# Designing a nanobody against a DUF695 protein

Our target was a bacterial DUF695 domain-containing protein.

Target sequence: MEQAVIVYLLLNGGQFGAPQERESIFVLEDRLEQVIRDTSVGEFDGDEFGEGKCILYLYGPDAERLFVAIEPVLKSSPVAAGGYAIKRFGEAADSGAKEVRVTW

Starting nanobody, numbered sequentially: QVQLVESGGGLVQAGGSLRLSCAASGFVSSIRSINWFRRAPGKEREFVAAISWIVDFTFYTDSVQGRFTISRDHAKNTVSLQMNSLRPEDTAVYYCAAKLKGQGNEYGYWGQGTRVTVSA

In silico complex, binder last:
């Protein structure tokens, strides 16, 4: 059963973020992908920019293990300050899946 | 494999409305998001709107903000683009495209397009 951690980052440079801000997020993405690969907790599936946010999509069999693995990276990344994540314990189409909001 | 088929295009006068539909079939469980793009004659394809298949998130290019509304129906595997207050500048072929899980930010599948013509 696929679970997820959906990370919401706040942008300061307009609807799509300033160029420097986007570059910092891409660095964060590389670090997230590396830690996820090293710990075999899931996969990083990409981003969406808009509405003054950047959304990062991460998937795995265990959203709790996935978040525990990535939390140190989020804490150490200035661009992630003020953001939050949703741990989803089920598939997107499952309207009954438990969701837990977390910060760092 | 995912297939996307657009429909709902046509001729409309400025100020009018159209509703486009994008029907997805095949391995639809692999869809992460669906986006609308458009290509006006002689121009490059440009982003119009996006909707996540996974979370409650939509966004629009500035020129359509407040006029266009994107929505989805998981039961029918469709995405719709309600286009209101249409302007001649909205004239284009409209395409839907899917980003798939496990393929990052690449659009893996595209529809053939539906033509929208807005007359003065």
């Amino acid at each position: 059963m696929e679970q997820a951690v959906i990370v919401y980052l706040l942008l300061n440079g307009g609807q799509f973020g300033a160029p420097q801000e986007r570059e910092s997020i891409f660095v964060l993405e590389d670090r997230l992908e590396q830690v996820i690969r090293d710990t075999s907790v899931g996969e990083f599936d990409g981003d969406e920019f808009g509405e003054g946010k950047c959304i990062l999509y991460l998937y795995g069999p265990d959203a709790e293990r996935l978040f525990v693995a990535i939390e140190p990276v989020l804490k150490s990344s200035p661009v992630a300050a003020g953001g939050y994540a949703i741990k989803r314990f089920g598939e997107a189409a499952d309207s009954g899946a438990k969701e837990v909001r977390v910060t760092w | 494999q995912v297939q996307l088929v657009e429909s709902g295009g046509g001729l409309v006068q400025a100020g009018g409305s159209l509703r486009l539909s994008c029907a997805a079939s095949g391995f639809v469980s692999s869809i992460r998001s669906i986006n609308w793009f458009r290509r006006a004659p002689g121009k490059e394809r440009e982003f119009v709107a996006a909707i996540s298949w996974i979370v409650d998130f939509t966004f629009y290019t500035d020129s359509v903000q407040g006029r266009f509304t994107i929505s989805r129906d998981h039961a029918k595997n469709t995405v719709s683009l309600q286009m209101n207050s249409l302007r001649p500048e909205d004239t284009a072929v409209y395409y839907c495209a899917a980003k798939l899980k496990g393929q990052g930010n690449e659009y893996g599948y595209w529809g053939q397009g539906t033509r929208v013509t807005v007359s003065a």

Every structure and outcome here was computed, not measured.

## The CDR1 and CDR3 loops

Round 1 gave the binder proline in place of Ser33 in CDR1 and arginine in place of Gly102 in CDR3, and it ranked lower. Neither this design nor the starting one could be placed reliably on the target, so contacts offered no explanation.

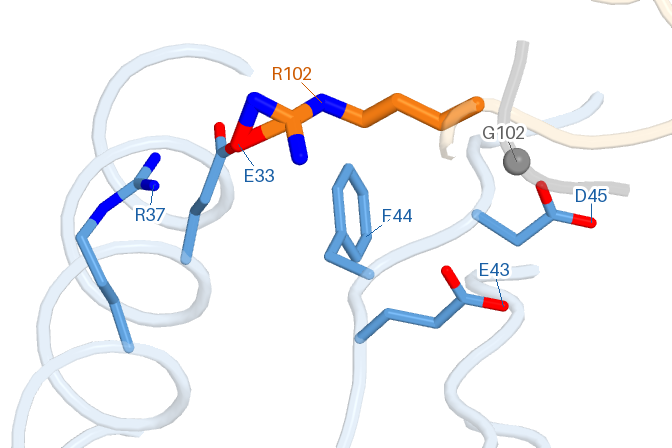
Arginine in place of Gly102, with the old residue gray, the new one orange, and target residues including Glu43, Phe44 and Asp45 blue. These views use one predicted model apiece and draw its polar contacts as dashes; the text counts only contacts that most of the models share.

In round 2, glutamine in place of Asn105 in CDR3 was predicted to be tolerated. The glutamine hydrogen-bonded to target Asp47, including its backbone, but the ranking hardly moved. The starting design remained the parent sequence, the best so far and the one being edited.

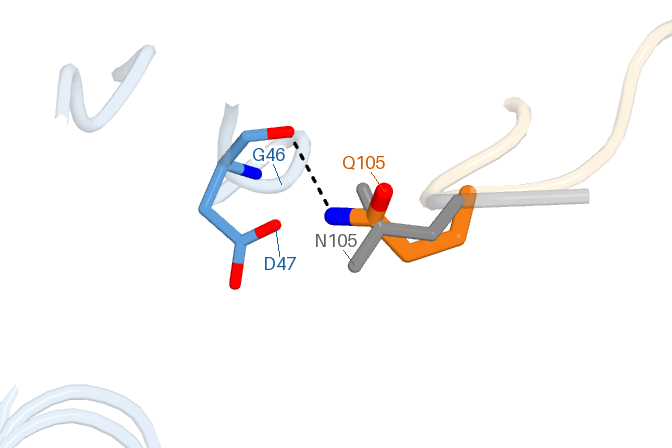
Glutamine in place of Asn105, with target Gly46 and Asp47.

Round 3 put tyrosine in place of both Lys101 and Asn105 in CDR3, and computed binding went down. The loop traded a positive charge and an amide for aromatic rings, but there was no dependable binding mode to interpret.

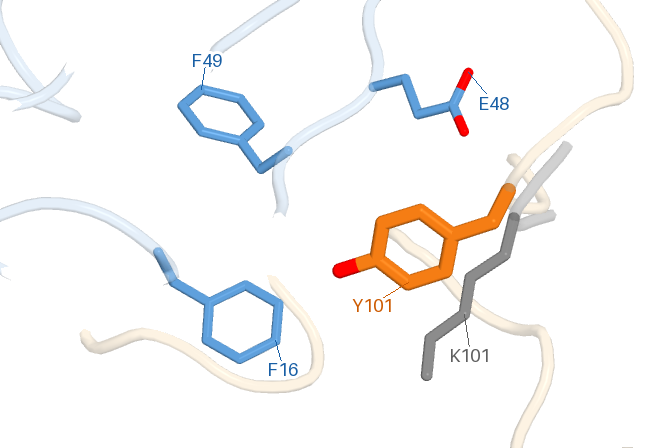
Tyrosine in place of Lys101, with the old binder overlaid on the new pose beside target Phe16, Glu48 and Phe49.

In round 4, aspartate in place of the binder's Gly102 was expected to hurt. An acidic target might well repel another negative charge, though with the placement still uncertain, that was only a guess.

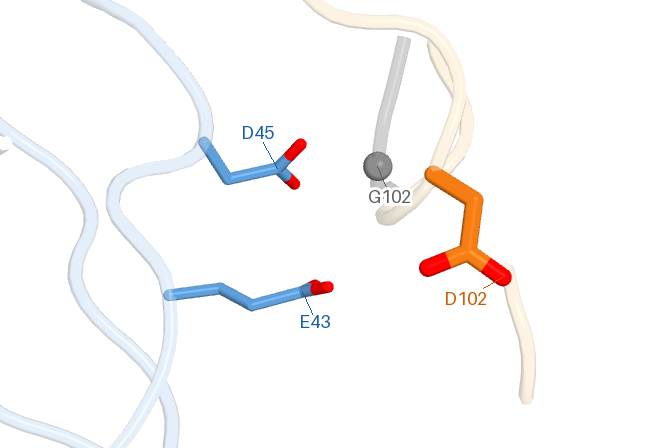
Aspartate in place of Gly102, with target Glu43 and Asp45.

Round 5 combined arginine in place of Gly102 with glycine in place of Gln103, and the pair was predicted to be advantageous. The binder now had a defined position. Its Arg102 formed salt bridges with target Glu2 and Glu43, lay against Glu43, and hydrogen-bonded through its backbone to Asp45, which Gly103 only grazed.

Matching charges plausibly helped, and glycine may have let CDR3 bend, but neither replacement was tested alone. Both went into the new parent sequence.

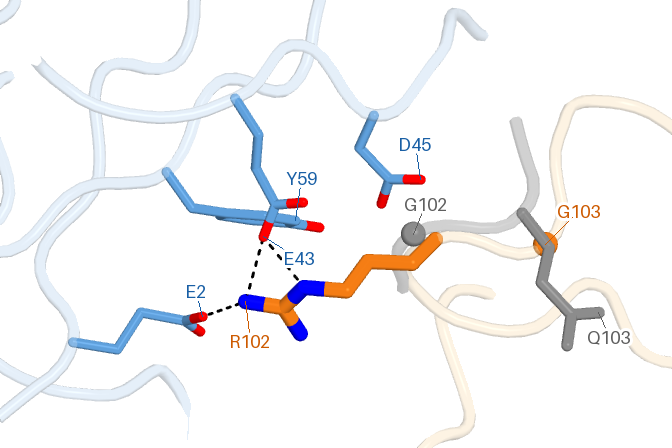
Arginine in place of Gly102 and glycine in place of Gln103, with target Glu2, Glu43, Asp45 and Tyr59.

## Across the target's strands

Round 6 tried tyrosine in place of Arg32 in CDR1, and computed binding went down sharply. The arginine had rested against target Asp45, Gly46 and Tyr57, made salt bridges with Asp45 and Glu48, and hydrogen-bonded to the Asp47 backbone. A neutral ring cannot pair with those charges, which probably explains why the binder lost its clear placement.

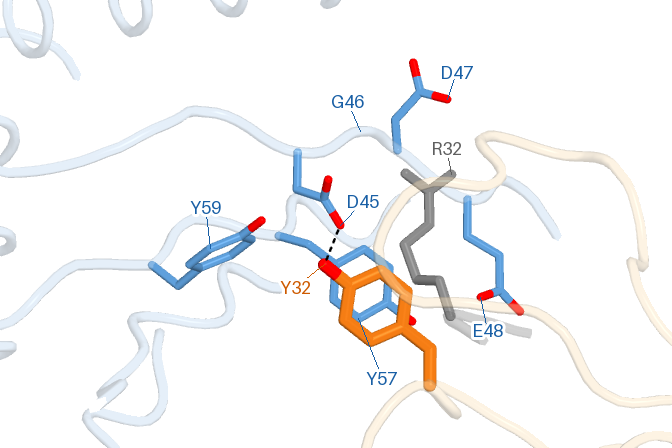
Tyrosine in place of Arg32, with target Asp45 through Glu48, Tyr57 and Tyr59.

Round 7 brought lysine in place of both Phe59 in CDR2 and Asn105 in CDR3, giving what was expected to be a weaker binder. Phe59 had covered target Phe49, Gly50 and Glu51. Lys59 still touched Gly50, and gained a salt bridge to Glu48 and a hydrogen bond to the Phe49 backbone.

However, Lys105 lost the asparagine's hydrogen bonds to target Asp47 and, among other shifts, binder Ser52 let go of target Tyr57. A new salt bridge, then, did not guarantee a gain, though either lysine could have been responsible.

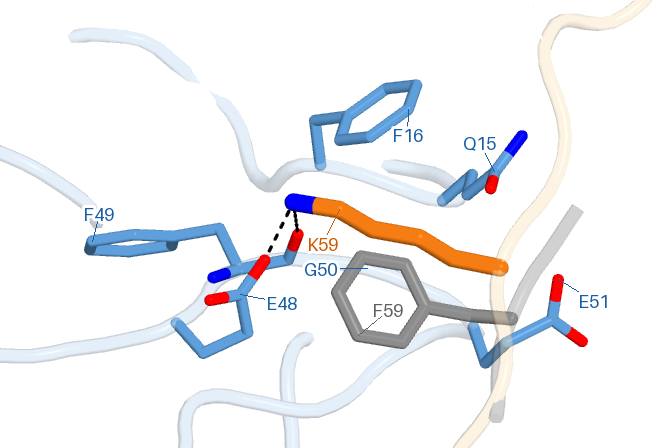
Lysine in place of Phe59, with target Gln15, Phe16 and Glu48 through Glu51.

In round 8, isoleucine in place of the binder's Arg32 ranked far lower, and no convincing complex emerged. Like tyrosine, it lacked the charge to engage target Asp45 and Glu48, suggesting that packing alone was not enough here.

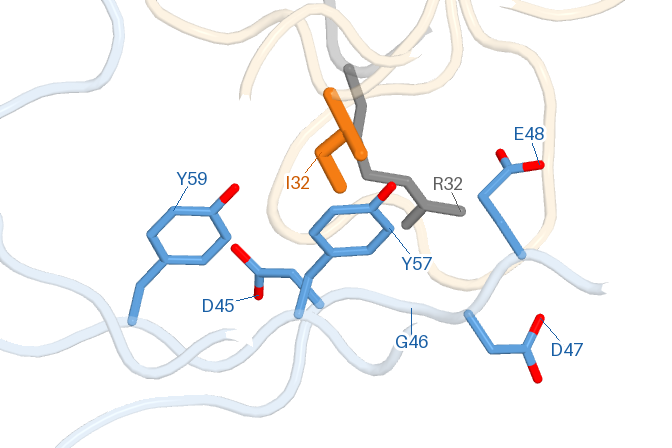
Isoleucine in place of Arg32, with target Asp45 through Glu48, Tyr57 and Tyr59.

Round 9 paired tyrosine in place of Ile54 with glutamate in place of Phe59, both in CDR2, and was predicted to be severely damaging. Ile54 had nestled against target Tyr57 and Ala92, with its backbone bonded to Arg88. The variant had no reliable placement. Crowding at position 54, or an acid replacing the ring near target Glu48 and Glu51, could each have been the cause.

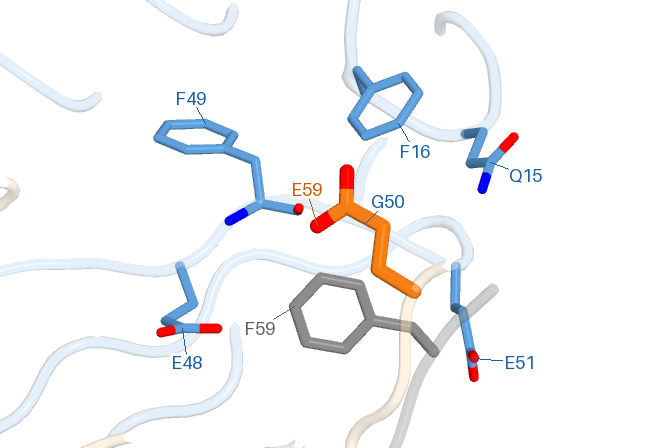
Glutamate in place of Phe59, with target Gln15, Phe16 and Glu48 through Glu51.

In round 10, phenylalanine in place of Ser52 in CDR2 was expected to hurt badly. Serine's small hydroxyl had hydrogen-bonded to target Tyr57. Phenylalanine removed that hydroxyl and probably did not fit, and the binding mode became uncertain.

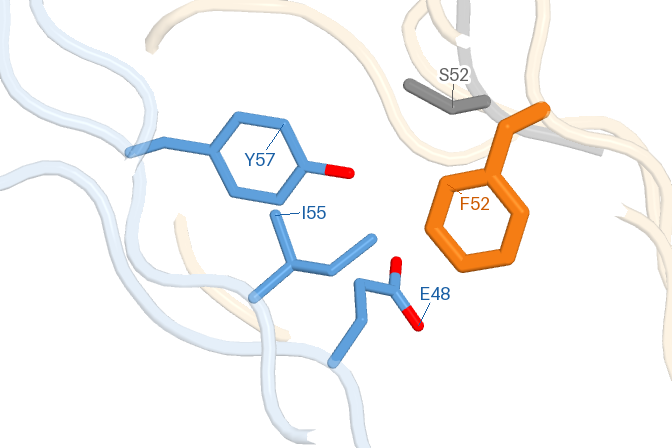
Phenylalanine in place of Ser52, with target Glu48, Ile55 and Tyr57.

## Around the target's glutamates and tyrosines

Round 11 put glycine in place of Lys101 in CDR3, and the design ranked far lower. Lysine had done double duty, its charged tip pairing with target Glu2 while it leaned on Tyr59. Glycine could do neither and may have loosened the loop, and the binder no longer settled on the target.

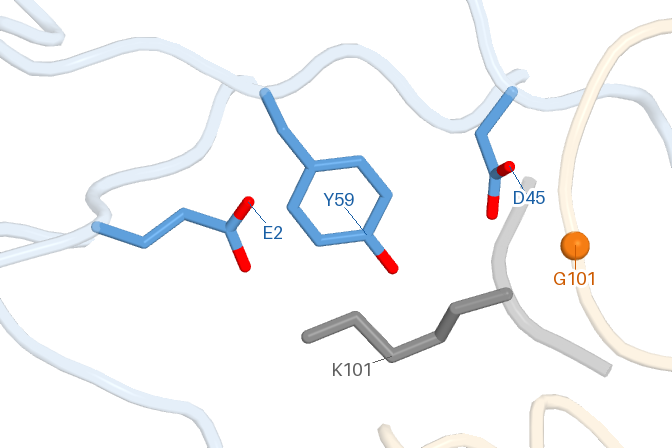
Glycine in place of Lys101, with target Glu2, Asp45 and Tyr59.

With arginine in place of Ser33 in CDR1, in round 12, computed binding went down steeply. Serine had hydrogen-bonded to target Glu48, so you might have expected a salt bridge. Instead there was no trustworthy complex, perhaps because so long a side chain had no room.

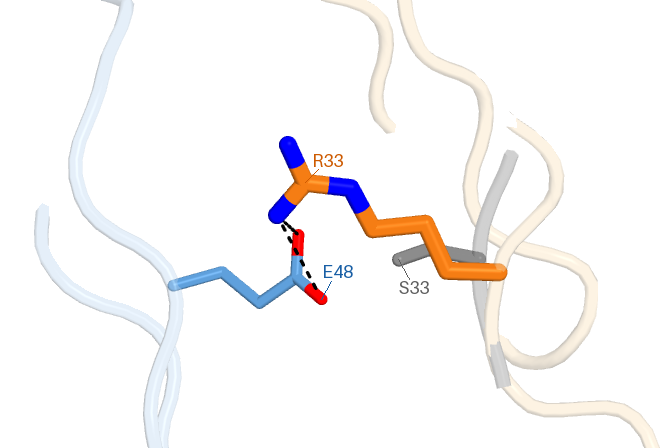
Arginine in place of Ser33, with target Glu48.

Round 13 tested valine in place of the binder's Ile54, which was predicted to be highly damaging. Valine is only a carbon smaller, yet the defined binding mode vanished. Looser packing against target Tyr57 and Ala92 was possible, but the contacts did not explain so large a loss.

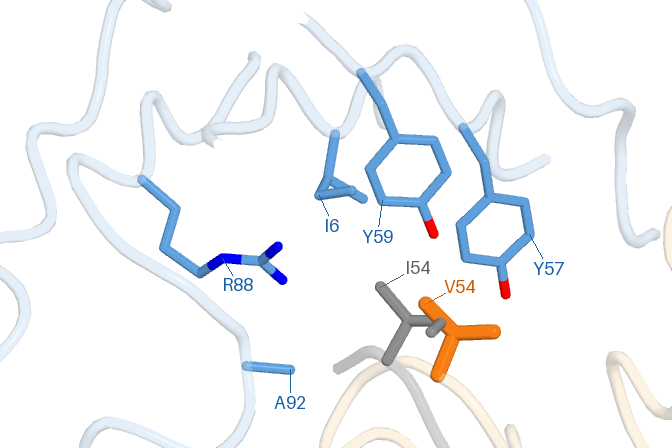
Valine in place of Ile54, with target Ile6, Tyr57, Tyr59, Arg88 and Ala92.

In round 14, aspartate in place of the binder's Ser33 ranked far lower, leaving the placement in doubt. A hydrogen-bond donor facing target Glu48 had become a negative charge, so repulsion was the likely reason.

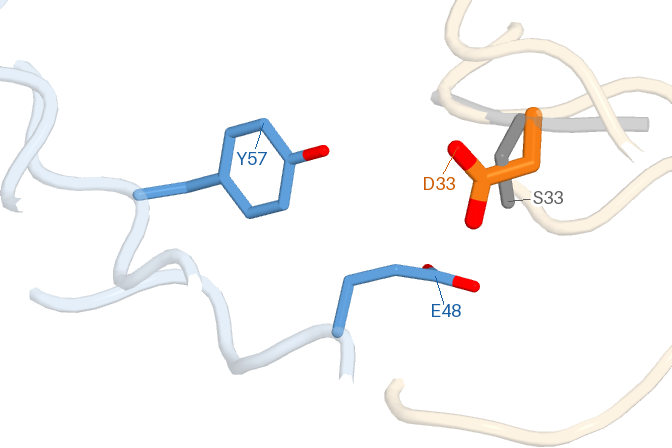
Aspartate in place of Ser33, with target Glu48 and Tyr57.

In round 15, threonine in place of the binder's Ser33 sent computed binding up sharply. Threonine kept the hydrogen bond to target Glu48 while adding a methyl group. Elsewhere, binder Ile54 gained contact with target Ile6 and lost its backbone bond to Arg88.

The methyl may have steadied the loop, although these modest contact changes did not account for the size of the gain. Thr33 joined the parent sequence.

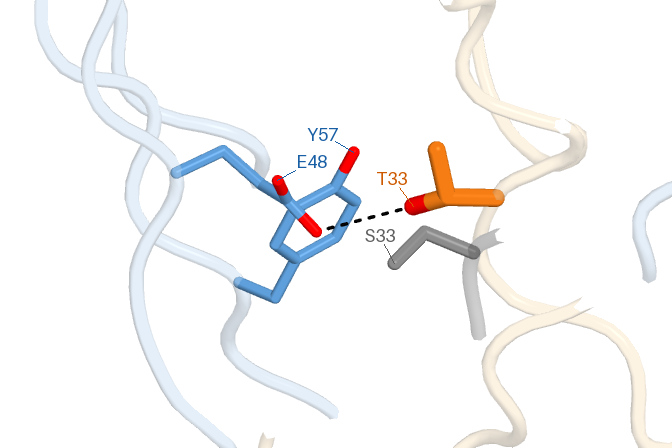
Threonine in place of Ser33, with target Glu48 and Tyr57.

## The acidic patch facing CDR3

Round 16 introduced serine in place of Thr58 in CDR2 and glycine in place of Arg102, and the result was expected to be a much weaker binder. Gly102 kept the backbone bond to target Asp45 but lost the salt bridges to Glu2 and Glu43 and the packing against Glu43 and Tyr59. Ser58 merely brushed target Glu51, whereas Thr58 had bonded through its backbone to Lys53.

Other contacts shifted in both directions. The missing charge was a plausible cause, but the replacements could not be separated.

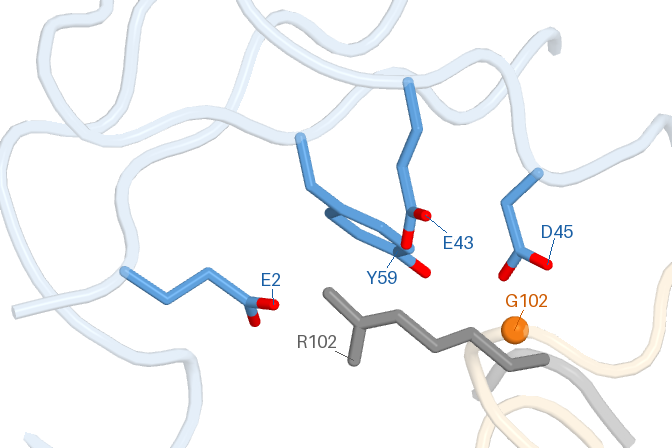
Glycine in place of Arg102, with target Glu2, Glu43, Asp45 and Tyr59.

In round 17, arginine in place of the binder's Lys101 ranked far lower. It kept lysine's contacts with target Glu2 and Tyr59 and even added salt bridges to Glu43 and Asp45. Meanwhile, packing was lost between binder Arg32 and target Asp45, and between binder Ile54 and target Ile6. The bulkier tip may have disturbed its neighbours, since its own contacts did not explain the drop.

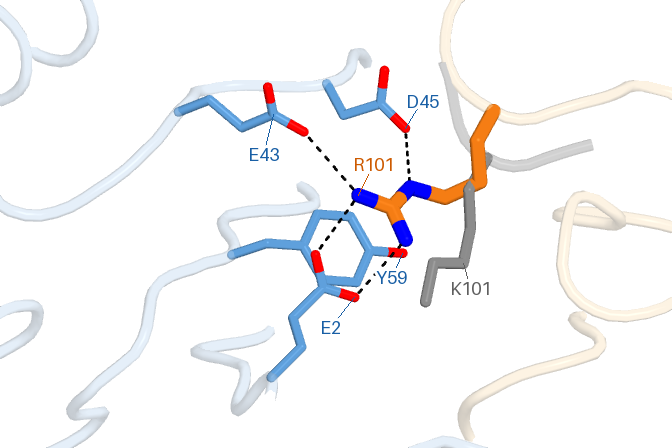
Arginine in place of Lys101, with target Glu2, Glu43, Asp45 and Tyr59.

## The whole interface

The best design came from round 15 and carried Thr33, Arg102 and Gly103. It ranked far higher than the start, with moderate confidence in its predicted interface.

Final sequence: QVQLVESGGGLVQAGGSLRLSCAASGFVSSIRTINWFRRAPGKEREFVAAISWIVDFTFYTDSVQGRFTISRDHAKNTVSLQMNSLRPEDTAVYYCAAKLKRGGNEYGYWGQGTRVTVSA

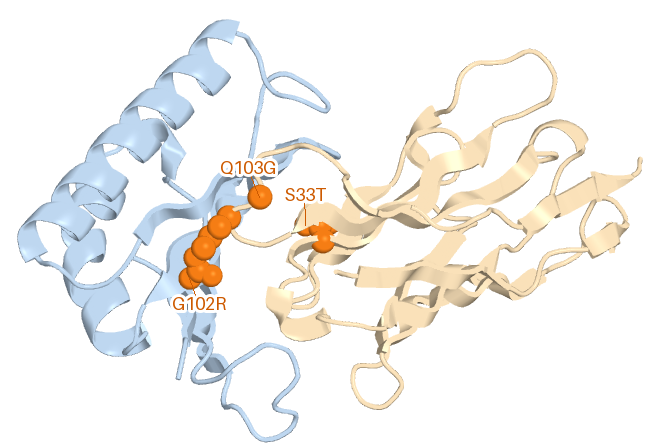
The final complex, with the target pale blue, the binder pale orange, and side chains that differ from the start as orange spheres.

So what did this target want? The predictions favored positive binder side chains facing its acids: Arg32 at Asp45 and Glu48, Lys99 at Glu48, Lys101 at Glu2, and Arg102, accompanied by Gly103, at Glu2 and Glu43. They also favored small hydroxyl groups, with binder Thr33 meeting target Glu48 and binder Ser52 meeting target Tyr57.

Alongside these, the binder's Ile54, Val55, Phe57 and Phe59 spread a hydrophobic surface over target residues including Ile6, Phe49, Ile55, Tyr57 and Ile86, while the backbones of binder Thr58 and Tyr60 bonded to target Lys53 and Glu51. Binder positions 55, 57, 60 and 99 were never varied, so their roles rested on modelled contacts alone.

The predictions argued against uncharged replacements at binder position 32, an acid at 33 or 102, bulk at 33 or 52, and shortening Ile54. At 101 they preferred lysine even to arginine, suggesting that a side chain had to match this surface in shape as well as charge.